The target is a glutaredoxin from Actinomycetota, possibly one domain of a longer protein: MHKVTVYTRSGCGLCVTAEQDVERICGELGVEWEVVDVDTDPELRAEYGDRVPVIAIDGKEHGYWRVEEERFRAALV
The binder is a nanobody of 114 residues, which began as: QVQLVESGGGLVQAEGSLRLSCLVSGDIFSKASLGWYRQAPGKQREFVARIGAYGIISYADSVRGRFTISKDNSKKTLYLQMGSLQPEDTAVYYCRLNYRGDYWGQGTQVTVSS

Predicted structure:
């Protein structure tokens, strides 16, 4: 079973939309997900901070800024 | 500072019921994704149920139809109503809060005897 991580930070409007999309889609598919604030870890801030939201599947970057629903669902089958 | 305290575990006969509670301190309860996980001896921790930050409820296939997750924002308490319990449900149950990071409770033991 896959696991989705959304890398985010406070004050990020695109992050809210991506989180809502991930929650909805993963909830429908029975896929585990989590939200991680990049500002809690200097390495995450360096890797993702300028590009949030970043969506990863099983630890590998899948996309950023928004969830492209068809491509996202296809990766979780 | 966020703290999670589980309660309601114990010993129960097969086909019995228990209700777990998780009391959360701090202001982020209503904004968080809240869930239950469990770990049986010698196994990895596994997902049981979750209420996402935006209200979507999800269950593991193994508990769907038998367990019900709910929460009370005014009491800052997450619940798991467990019905039709079987010996394979025996585990330590952990409350999880995810809001820009993870917070875990200490766990509560649930033991289902046949």
């Amino acid at each position: 079973m896959h696991k989705v991580t959304v890398y985010t930070r406070s004050g990020c409007g695109l992050c809210v939309t991506a989180e809502q999309d991930v929650e909805r889609i993963c909830g429908e598919l029975g896929v585990e997900w989590e939200v991680v604030d990049v500002d809690t870890d200097p390495e995450l801030r360096a890797e993702y901070g300028d590009r949030v939201p970043v969506i990863a599947i099983d630890g590998k970057e899948h996309g950023y800024w928004r969830v492209e629903e068809e491509r996202f669902r296809a990766a979780l089958v | 500072q966020v703290q999670l305290v589980e309660s309601g575990g114990g010993l129960v006969q097969a086909e019995g019921s228990l209700r777990l509670s998780c009391l959360v301190s701090g202001d982020i309860f209503s904004k968080a994704s809240l869930g239950w996980y469990r770990q049986a001896p010698g196994k990895q921790r596994e997902f049981v149920a979750r209420i996402g930050a935006y209200g979507i409820i999800s269950y593991a296939d193994s508990v769907r139809g038998r367990f019900t997750i709910s929460k009370d924002n005014s009491k800052k308490t997450l619940y798991l109503q467990m019905g039709s319990l079987q010996p394979e449900d025996t585990a330590v149950y952990y409350c999880r809060l995810n809001y820009r990071g993870d917070y875990w409770g200490q766990g509560t033991q649930v033991t289902v005897s046949s």

Glutaredoxins are small enzymes that use glutathione to reduce disulfide bonds. Both chains are numbered sequentially from their first residue, so the nanobody numbers do not follow an antibody scheme. The structures here were modelled, and every change in binding was predicted, not measured.

The site on the target joined a helical stretch, including V16, E19, Q20, E23 and R24, to a segment running from G27 through W33 and E34 to D37. It was rich in acidic side chains, with an exposed tryptophan, W33, in the middle and a lone lysine, K3, near one edge. In the starting design, the binder's CDR2 covered the helix: Y54 lay against V16, E19, Q20 and E23 and hydrogen-bonded to E19, while the backbone of residues 53 to 56 hydrogen-bonded to E23. R50, also in CDR2, packed against W33. From CDR3, R96 formed salt bridges with E32 and E34, N98 bonded to the backbone of V35, and R100 sat against D37. The framework residue Y37 hydrogen-bonded to E32.

The first step paired two substitutions, G52N in CDR2 and R96H in CDR3. In the presence of G52N and R96H, predicted binding appeared greatly diminished. G52 had made only slight contact with the target's E23 and W33, whereas R96 had bridged E32 and E34. The model found no reliable placement for the variant, so its new contacts cannot be read. Histidine carries less positive charge than arginine at neutral pH, which probably suited the two glutamates less well. The starting design remained the working design.

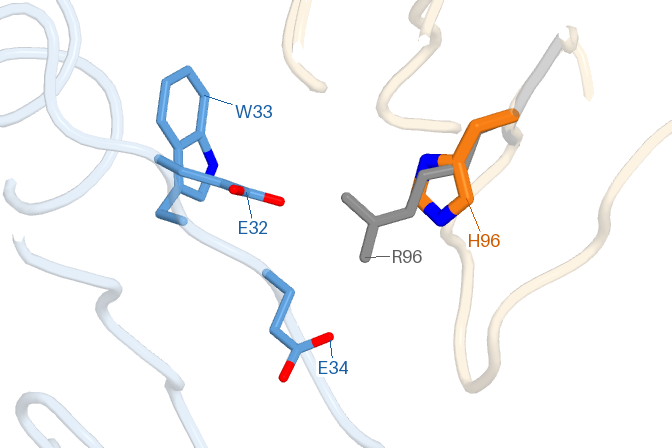
Close-up of R96H, with the variant laid onto the earlier pose and the target's E32, W33 and E34 drawn. Each close-up shows one of several predicted models, with close polar atoms joined by dashes; a bond that most other predictions lack is treated as absent in the text.

The next step made one change in CDR2. It was I56Y whose consequences for binding were reported here: predicted binding improved. I56 had packed against the target's E23, with its backbone hydrogen-bonded to the same residue. Y56 kept both contacts and also reached R24. The larger aromatic side chain probably offered more surface to the helix. Because I56Y was made alone, the predicted gain belongs to it, and it was carried forward.

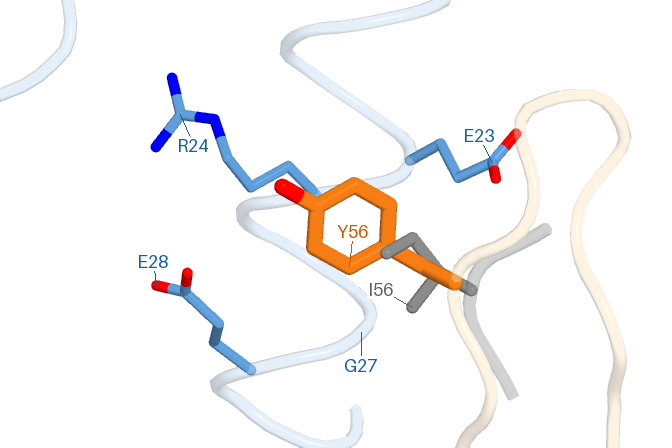
Close-up of I56Y, with the target's E23, R24, G27 and E28 drawn.

The third step combined Y54F in CDR2 with N98Q in CDR3. My guess, going by the model, is that Y54F with N98Q weakens binding. F54 still covered V16, E19, Q20 and E23 on the target, but the hydrogen bond from Y54 to E19 was gone. Q98 kept its packing on E34 and its bond to the backbone of V35. Elsewhere, R50 gave up a salt bridge with E32 for a hydrogen bond to the backbone of W33. The loss of polar contacts with glutamates may account for the result, though the pair cannot be separated. Neither substitution was kept.

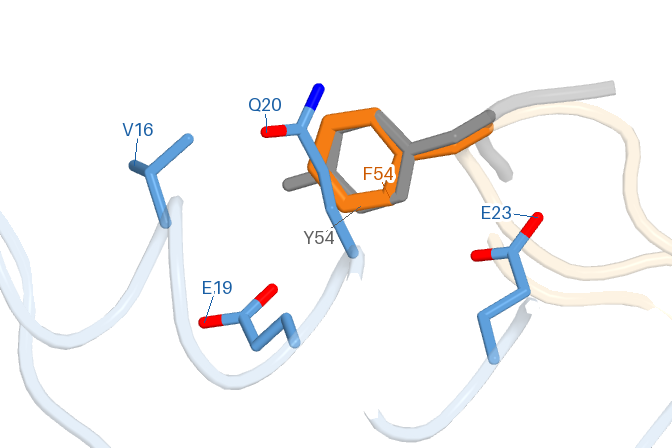
Close-up of Y54F, with the target's V16, E19, Q20 and E23 drawn.

Three substitutions followed together: R50M and S58T in CDR2, and N98Q in CDR3. In the presence of R50M, S58T and N98Q, predicted binding appeared enhanced. M50 kept the packing on the target's W33 but lost the salt bridge from R50 to E32. S58 had scarcely met G27; T58 packed on G27 and G30 and hydrogen-bonded to the backbone of G27 and to W33. Q98 held the contacts of N98. There were costs, since Y54 lost its bond to E19 and R96 its salt bridges. Threonine's extra methyl group may have helped fill the space by the glycines, but no one substitution can take the credit. All three entered the working design.

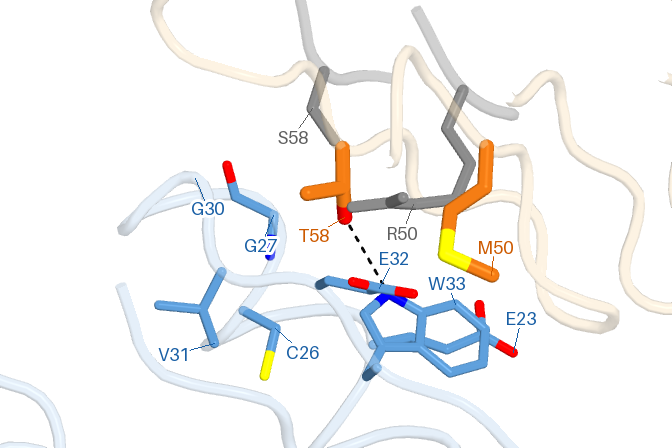
Close-up of R50M and S58T, with the target's E23, C26, G27, G30, V31, E32 and W33 drawn.

The following step altered two CDR2 neighbors of the helix, Y56T and T58S. It was Y56T with T58S whose consequences for binding were reported here: predicted binding worsened severely. The whole binder shifted on the target. T56 hydrogen-bonded to E23 and to the backbone of Q20 and still touched R24, while S58 bonded to E28 instead of G27 and W33. Y37 lost its contacts with E32, and S33 came away from W33. Both new side chains were smaller, and the loss of the aromatic ring at 56 may have loosened the grip on the helix. The working design stayed as it was.

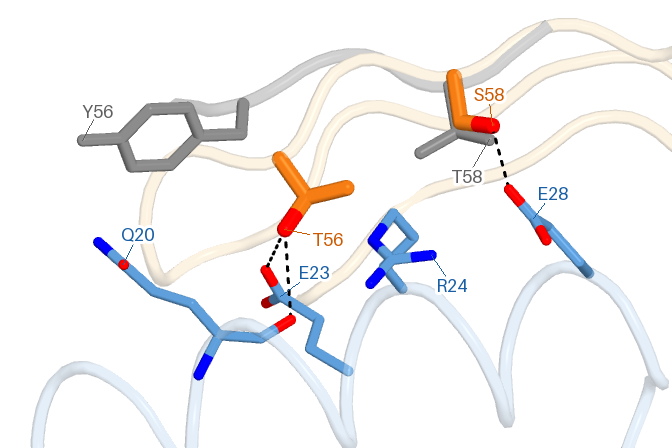
Close-up of Y56T and T58S, with the old binder laid onto the new pose and the target's Q20, E23, R24 and E28 drawn.

Next came Y56I and T58S, which put the starting residues back at both positions while M50 and Q98 stayed. My guess, from the prediction, is that Y56I with T58S weakens binding a great deal. In the working design, Y56 packed on the target's E23 and R24, and T58 held G27, G30 and W33. With the substitutions, no dependable pose emerged to show what replaced those contacts. Isoleucine has no aromatic ring to lay against the helix, which probably mattered, as it may have with threonine. Neither substitution was adopted.

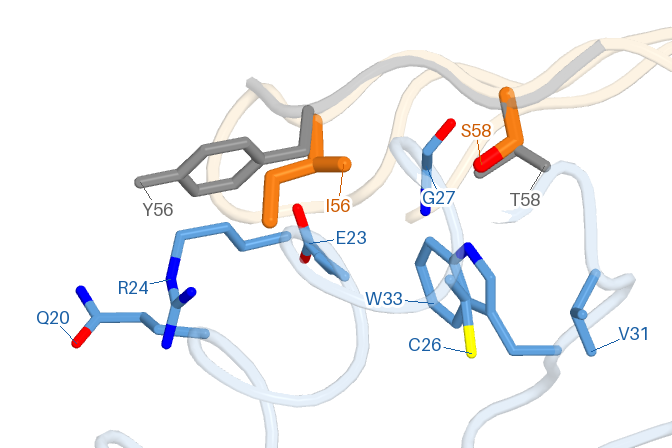
Close-up of Y56I and T58S, with the variant laid onto the earlier pose and the target's Q20, E23, R24, C26, G27, V31 and W33 drawn.

Then both CDR2 tyrosines were replaced, by Y54D and Y56G. In the presence of Y54D and Y56G, predicted binding appeared greatly diminished. Y54 had spread over V16, E19, Q20 and E23, with Y56 beside it on E23 and R24. The model could not place the variant with any assurance. Aspartate's negative charge would probably be repelled by the target's E19 and E23, and glycine has no side chain to replace the second ring. Both tyrosines stayed in the working design.

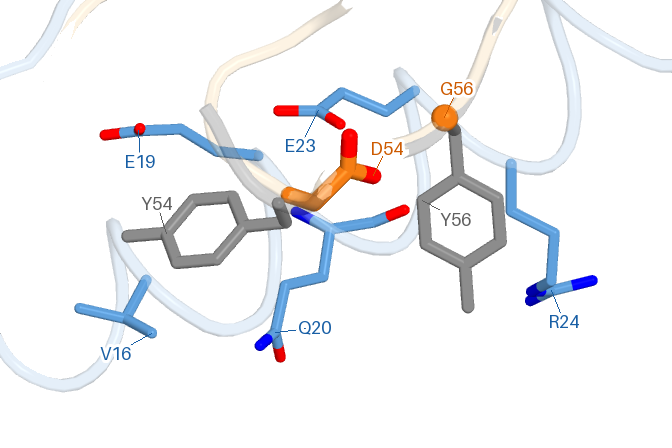
Close-up of Y54D and Y56G, with the variant laid onto the earlier pose and the target's V16, E19, Q20, E23 and R24 drawn.

The next step tried two positions at the margins, I57T in CDR2 and G101E in CDR3. It was I57T with G101E whose consequences for binding were reported here: predicted binding worsened, though not drastically. Residue 57 grazed the target's G27 before and after, and residue 101 grazed T40 in the same way. The visible changes lay elsewhere: R100 exchanged a hydrogen bond to S10 for packing on D37, while M50 gained contact with E32 and T58 with V31. The lost bond may have contributed, but the contacts do not settle the matter. The working design was unchanged.

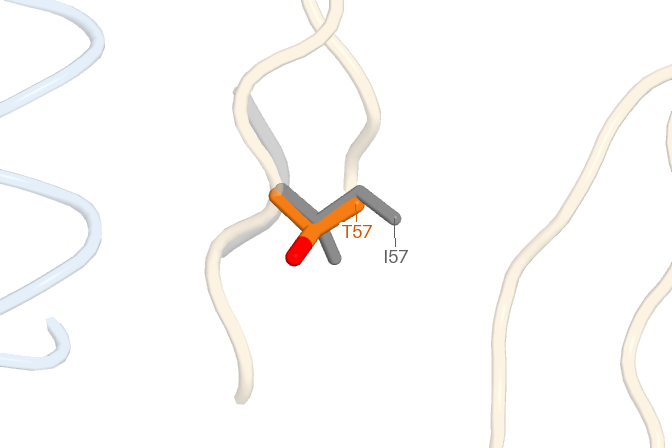
Close-up of I57T, where no target residue is close enough to be drawn.

The step after that joined G52A and Y54L, both in CDR2. My guess, as the model has it, is that G52A with Y54L weakens binding severely. G52 lay close to the target's E23 and W33 with little real contact, and Y54 covered the helix from V16 to E23. The variant's position was too uncertain to interpret. Leucine is greasy but not aromatic, so it probably replaced the broad face of tyrosine poorly. The pair was dropped.

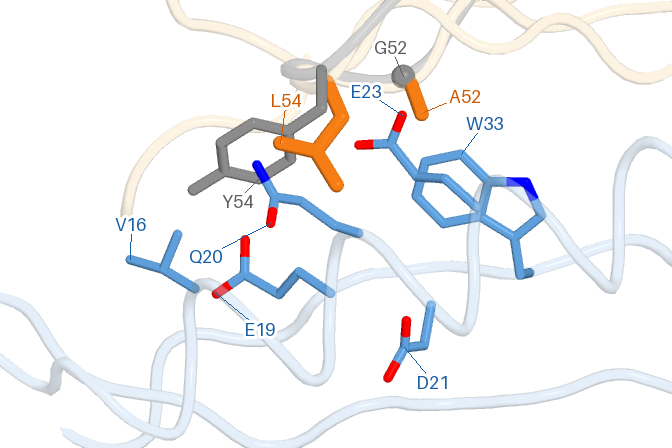
Close-up of G52A and Y54L, with the variant laid onto the earlier pose and the target's V16, E19, Q20, D21, E23 and W33 drawn.

M50W in CDR2 and R100Y in CDR3 were then made together. In the presence of M50W and R100Y, predicted binding appeared greatly diminished. M50 had packed on the target's W33, and R100 had hydrogen-bonded to S10. No trustworthy arrangement was found for the new side chains. Tyrosine lacks arginine's positive charge, a likely disadvantage near the acidic D37, but tryptophan's added bulk at 50 could equally be involved. M50 and R100 were retained.

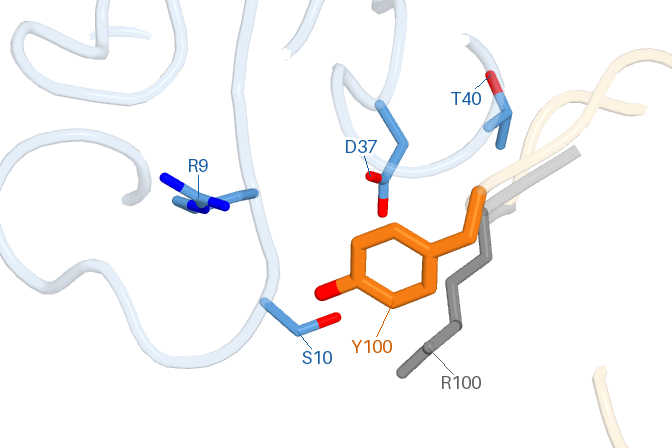
Close-up of R100Y, with the variant laid onto the earlier pose and the target's R9, S10, D37 and T40 drawn.

A single substitution came next, G52L in CDR2. It was G52L whose consequences for binding were reported here: predicted binding worsened severely. G52 sat near the target's E23 and W33, with no side chain between them and the loop. The model gave no firm pose for the leucine variant. A bulky side chain probably crowded this close approach. With nothing else changed, the predicted loss can be assigned to position 52, and the glycine stayed.

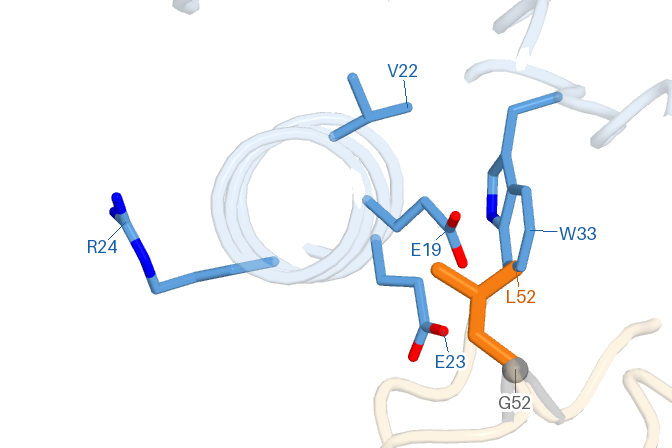
Close-up of G52L, with the variant laid onto the earlier pose and the target's E19, V22, E23, R24 and W33 drawn.

Two more glycines were then replaced, by G55R in CDR2 and G101S in CDR3. My guess, on the computed evidence, is that G55R with G101S weakens binding greatly. G55 lay lightly against the target's E23, and G101 lightly against T40. Again the placement was unreliable. Arginine's charge ought to have suited E23, so its size is the likelier problem, though the serine may have contributed. Both glycines were kept.

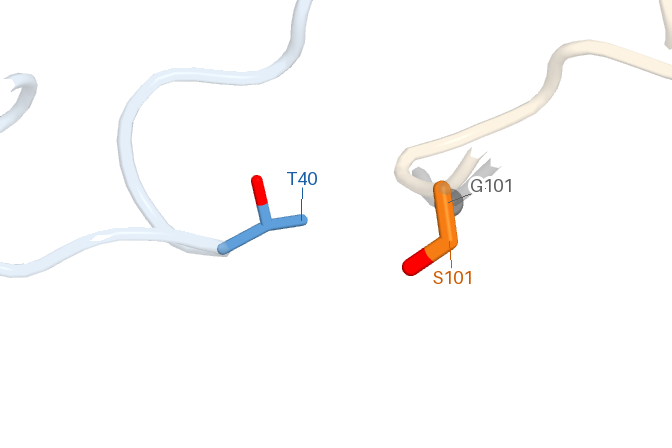
Close-up of G101S, with the variant laid onto the earlier pose and the target's T40 drawn.

The next pair was S33N in CDR1 and Y54F in CDR2. In the presence of S33N and Y54F, predicted binding appeared enhanced. N33 packed on the target's W33 as S33 had. F54 kept the whole footprint of Y54 on V16, E19, Q20 and E23, along with the backbone bond to E23, and the backbone of G55 regained its own bond there. Y54F had been in a losing pair earlier, but by now Y54 no longer bonded to E19, so removing its hydroxyl probably cost less. The two effects cannot be divided. Both substitutions joined the working design.

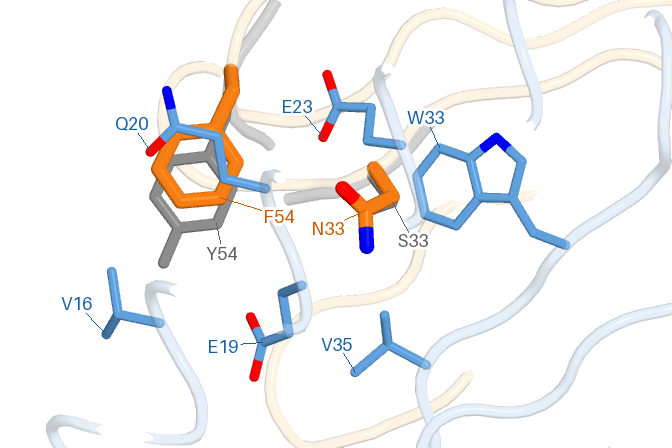
Close-up of S33N and Y54F, with the target's V16, E19, Q20, E23, W33 and V35 drawn.

Positions 56 and 58 were revisited with Y56L and T58Y. It was Y56L with T58Y whose consequences for binding were reported here: predicted binding worsened severely. Y56 had lain on the target's E23 and R24, and T58 had fitted against G27 and G30 with a bond to W33. The variant had no secure pose. Leucine gave up the aromatic ring, and tyrosine was probably too large for the space threonine had filled. The working design did not change.

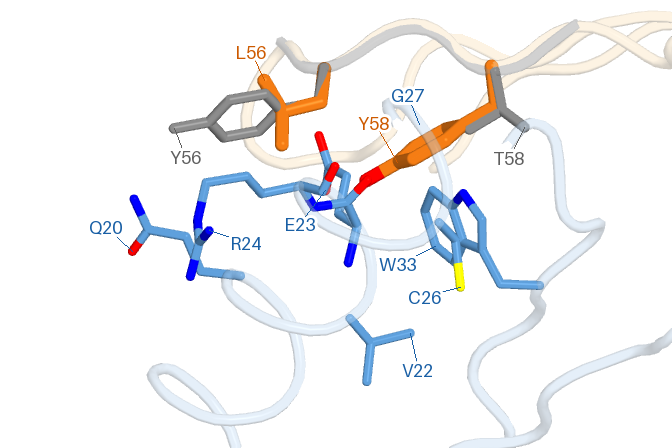
Close-up of Y56L and T58Y, with the variant laid onto the earlier pose and the target's Q20, V22, E23, R24, C26, G27 and W33 drawn.

I57E in CDR2 was next combined with Q98N in CDR3, which restored the starting residue at 98. My guess, following the model, is that I57E with Q98N strengthens binding. E57 still only brushed the target's G27, and N98 made the same contacts with E34 and V35 as Q98. The backbone of G52 gained a hydrogen bond to E23, but T58 lost its bond to W33 and D102 came near the like-charged E34. Such a mixed balance does not explain the gain. Both substitutions were carried forward.

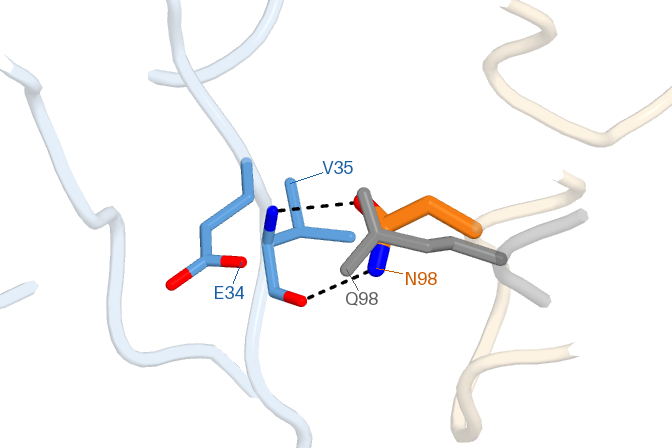
Close-up of Q98N, with the target's E34 and V35 drawn.

Another step paired N33L in CDR1 with E57S in CDR2. In the presence of N33L and E57S, predicted binding appeared greatly diminished. L33 still packed on the target's W33 and added E34, while S57 touched G27 as slightly as E57 had. Y37 lost its packing on E32, G52 its backbone bond to E23, and T58 its packing on G27. A greasy leucine beside the charged E34 was probably a poor match, but these modest changes do not fully explain so large a drop. Neither substitution was kept.

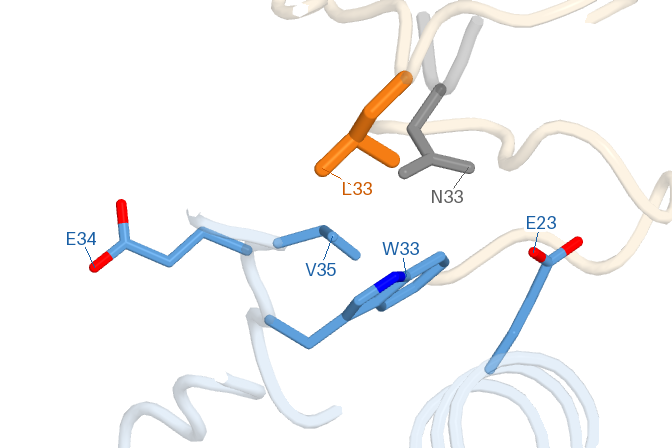
Close-up of N33L, with the target's E23, W33, E34 and V35 drawn.

The working design after I57E and Q98N was therefore the best overall, with predicted binding far better than at the start. It differed from the starting design by S33N, R50M, Y54F, I56Y, I57E and S58T: QVQLVESGGGLVQAEGSLRLSCLVSGDIFSKANLGWYRQAPGKQREFVAMIGAFGYETYADSVRGRFTISKDNSKKTLYLQMGSLQPEDTAVYYCRLNYRGDYWGQGTQVTVSS

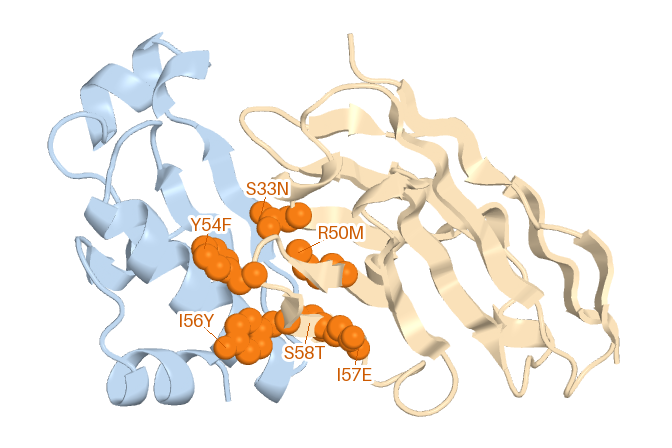
The whole final complex, with the target pale blue, the binder pale orange and the side chains that differ from the start shown as orange spheres.

Taken together, the predictions favor a binder that lays CDR2 on the target's helix and meets its acidic strand with CDR3. Position 54 wants a broad aromatic side chain over V16, E19, Q20 and E23: tyrosine and phenylalanine both served, while aspartate and leucine appeared only in pairs that failed. Position 56 wants tyrosine against E23 and R24. It beat isoleucine when tested alone, and threonine, glycine and leucine all came in losing pairs. Threonine looks well sized for position 58, beside G27 and G30, although serine and tyrosine were tried there only alongside changes at 56.

Glycine is favored at 52, where leucine alone was enough to spoil the predicted binding, and probably at 55 and 101, where the evidence comes from pairs. Against W33, methionine at 50 and a small polar residue at 33 worked in the model; tryptophan at 50 and leucine at 33 are doubtful choices. In CDR3, arginine at 96 suits E32 and E34, arginine at 100 suits the ground near D37, and either asparagine or glutamine at 98 can hold E34 and the backbone of V35. Position 57 hardly touches the target, and its preference for glutamate remains unexplained. What to avoid, on these predictions, is bulk where the CDR2 loop comes close, negative charge facing the helix's glutamates, and the loss of the aromatic pair at 54 and 56.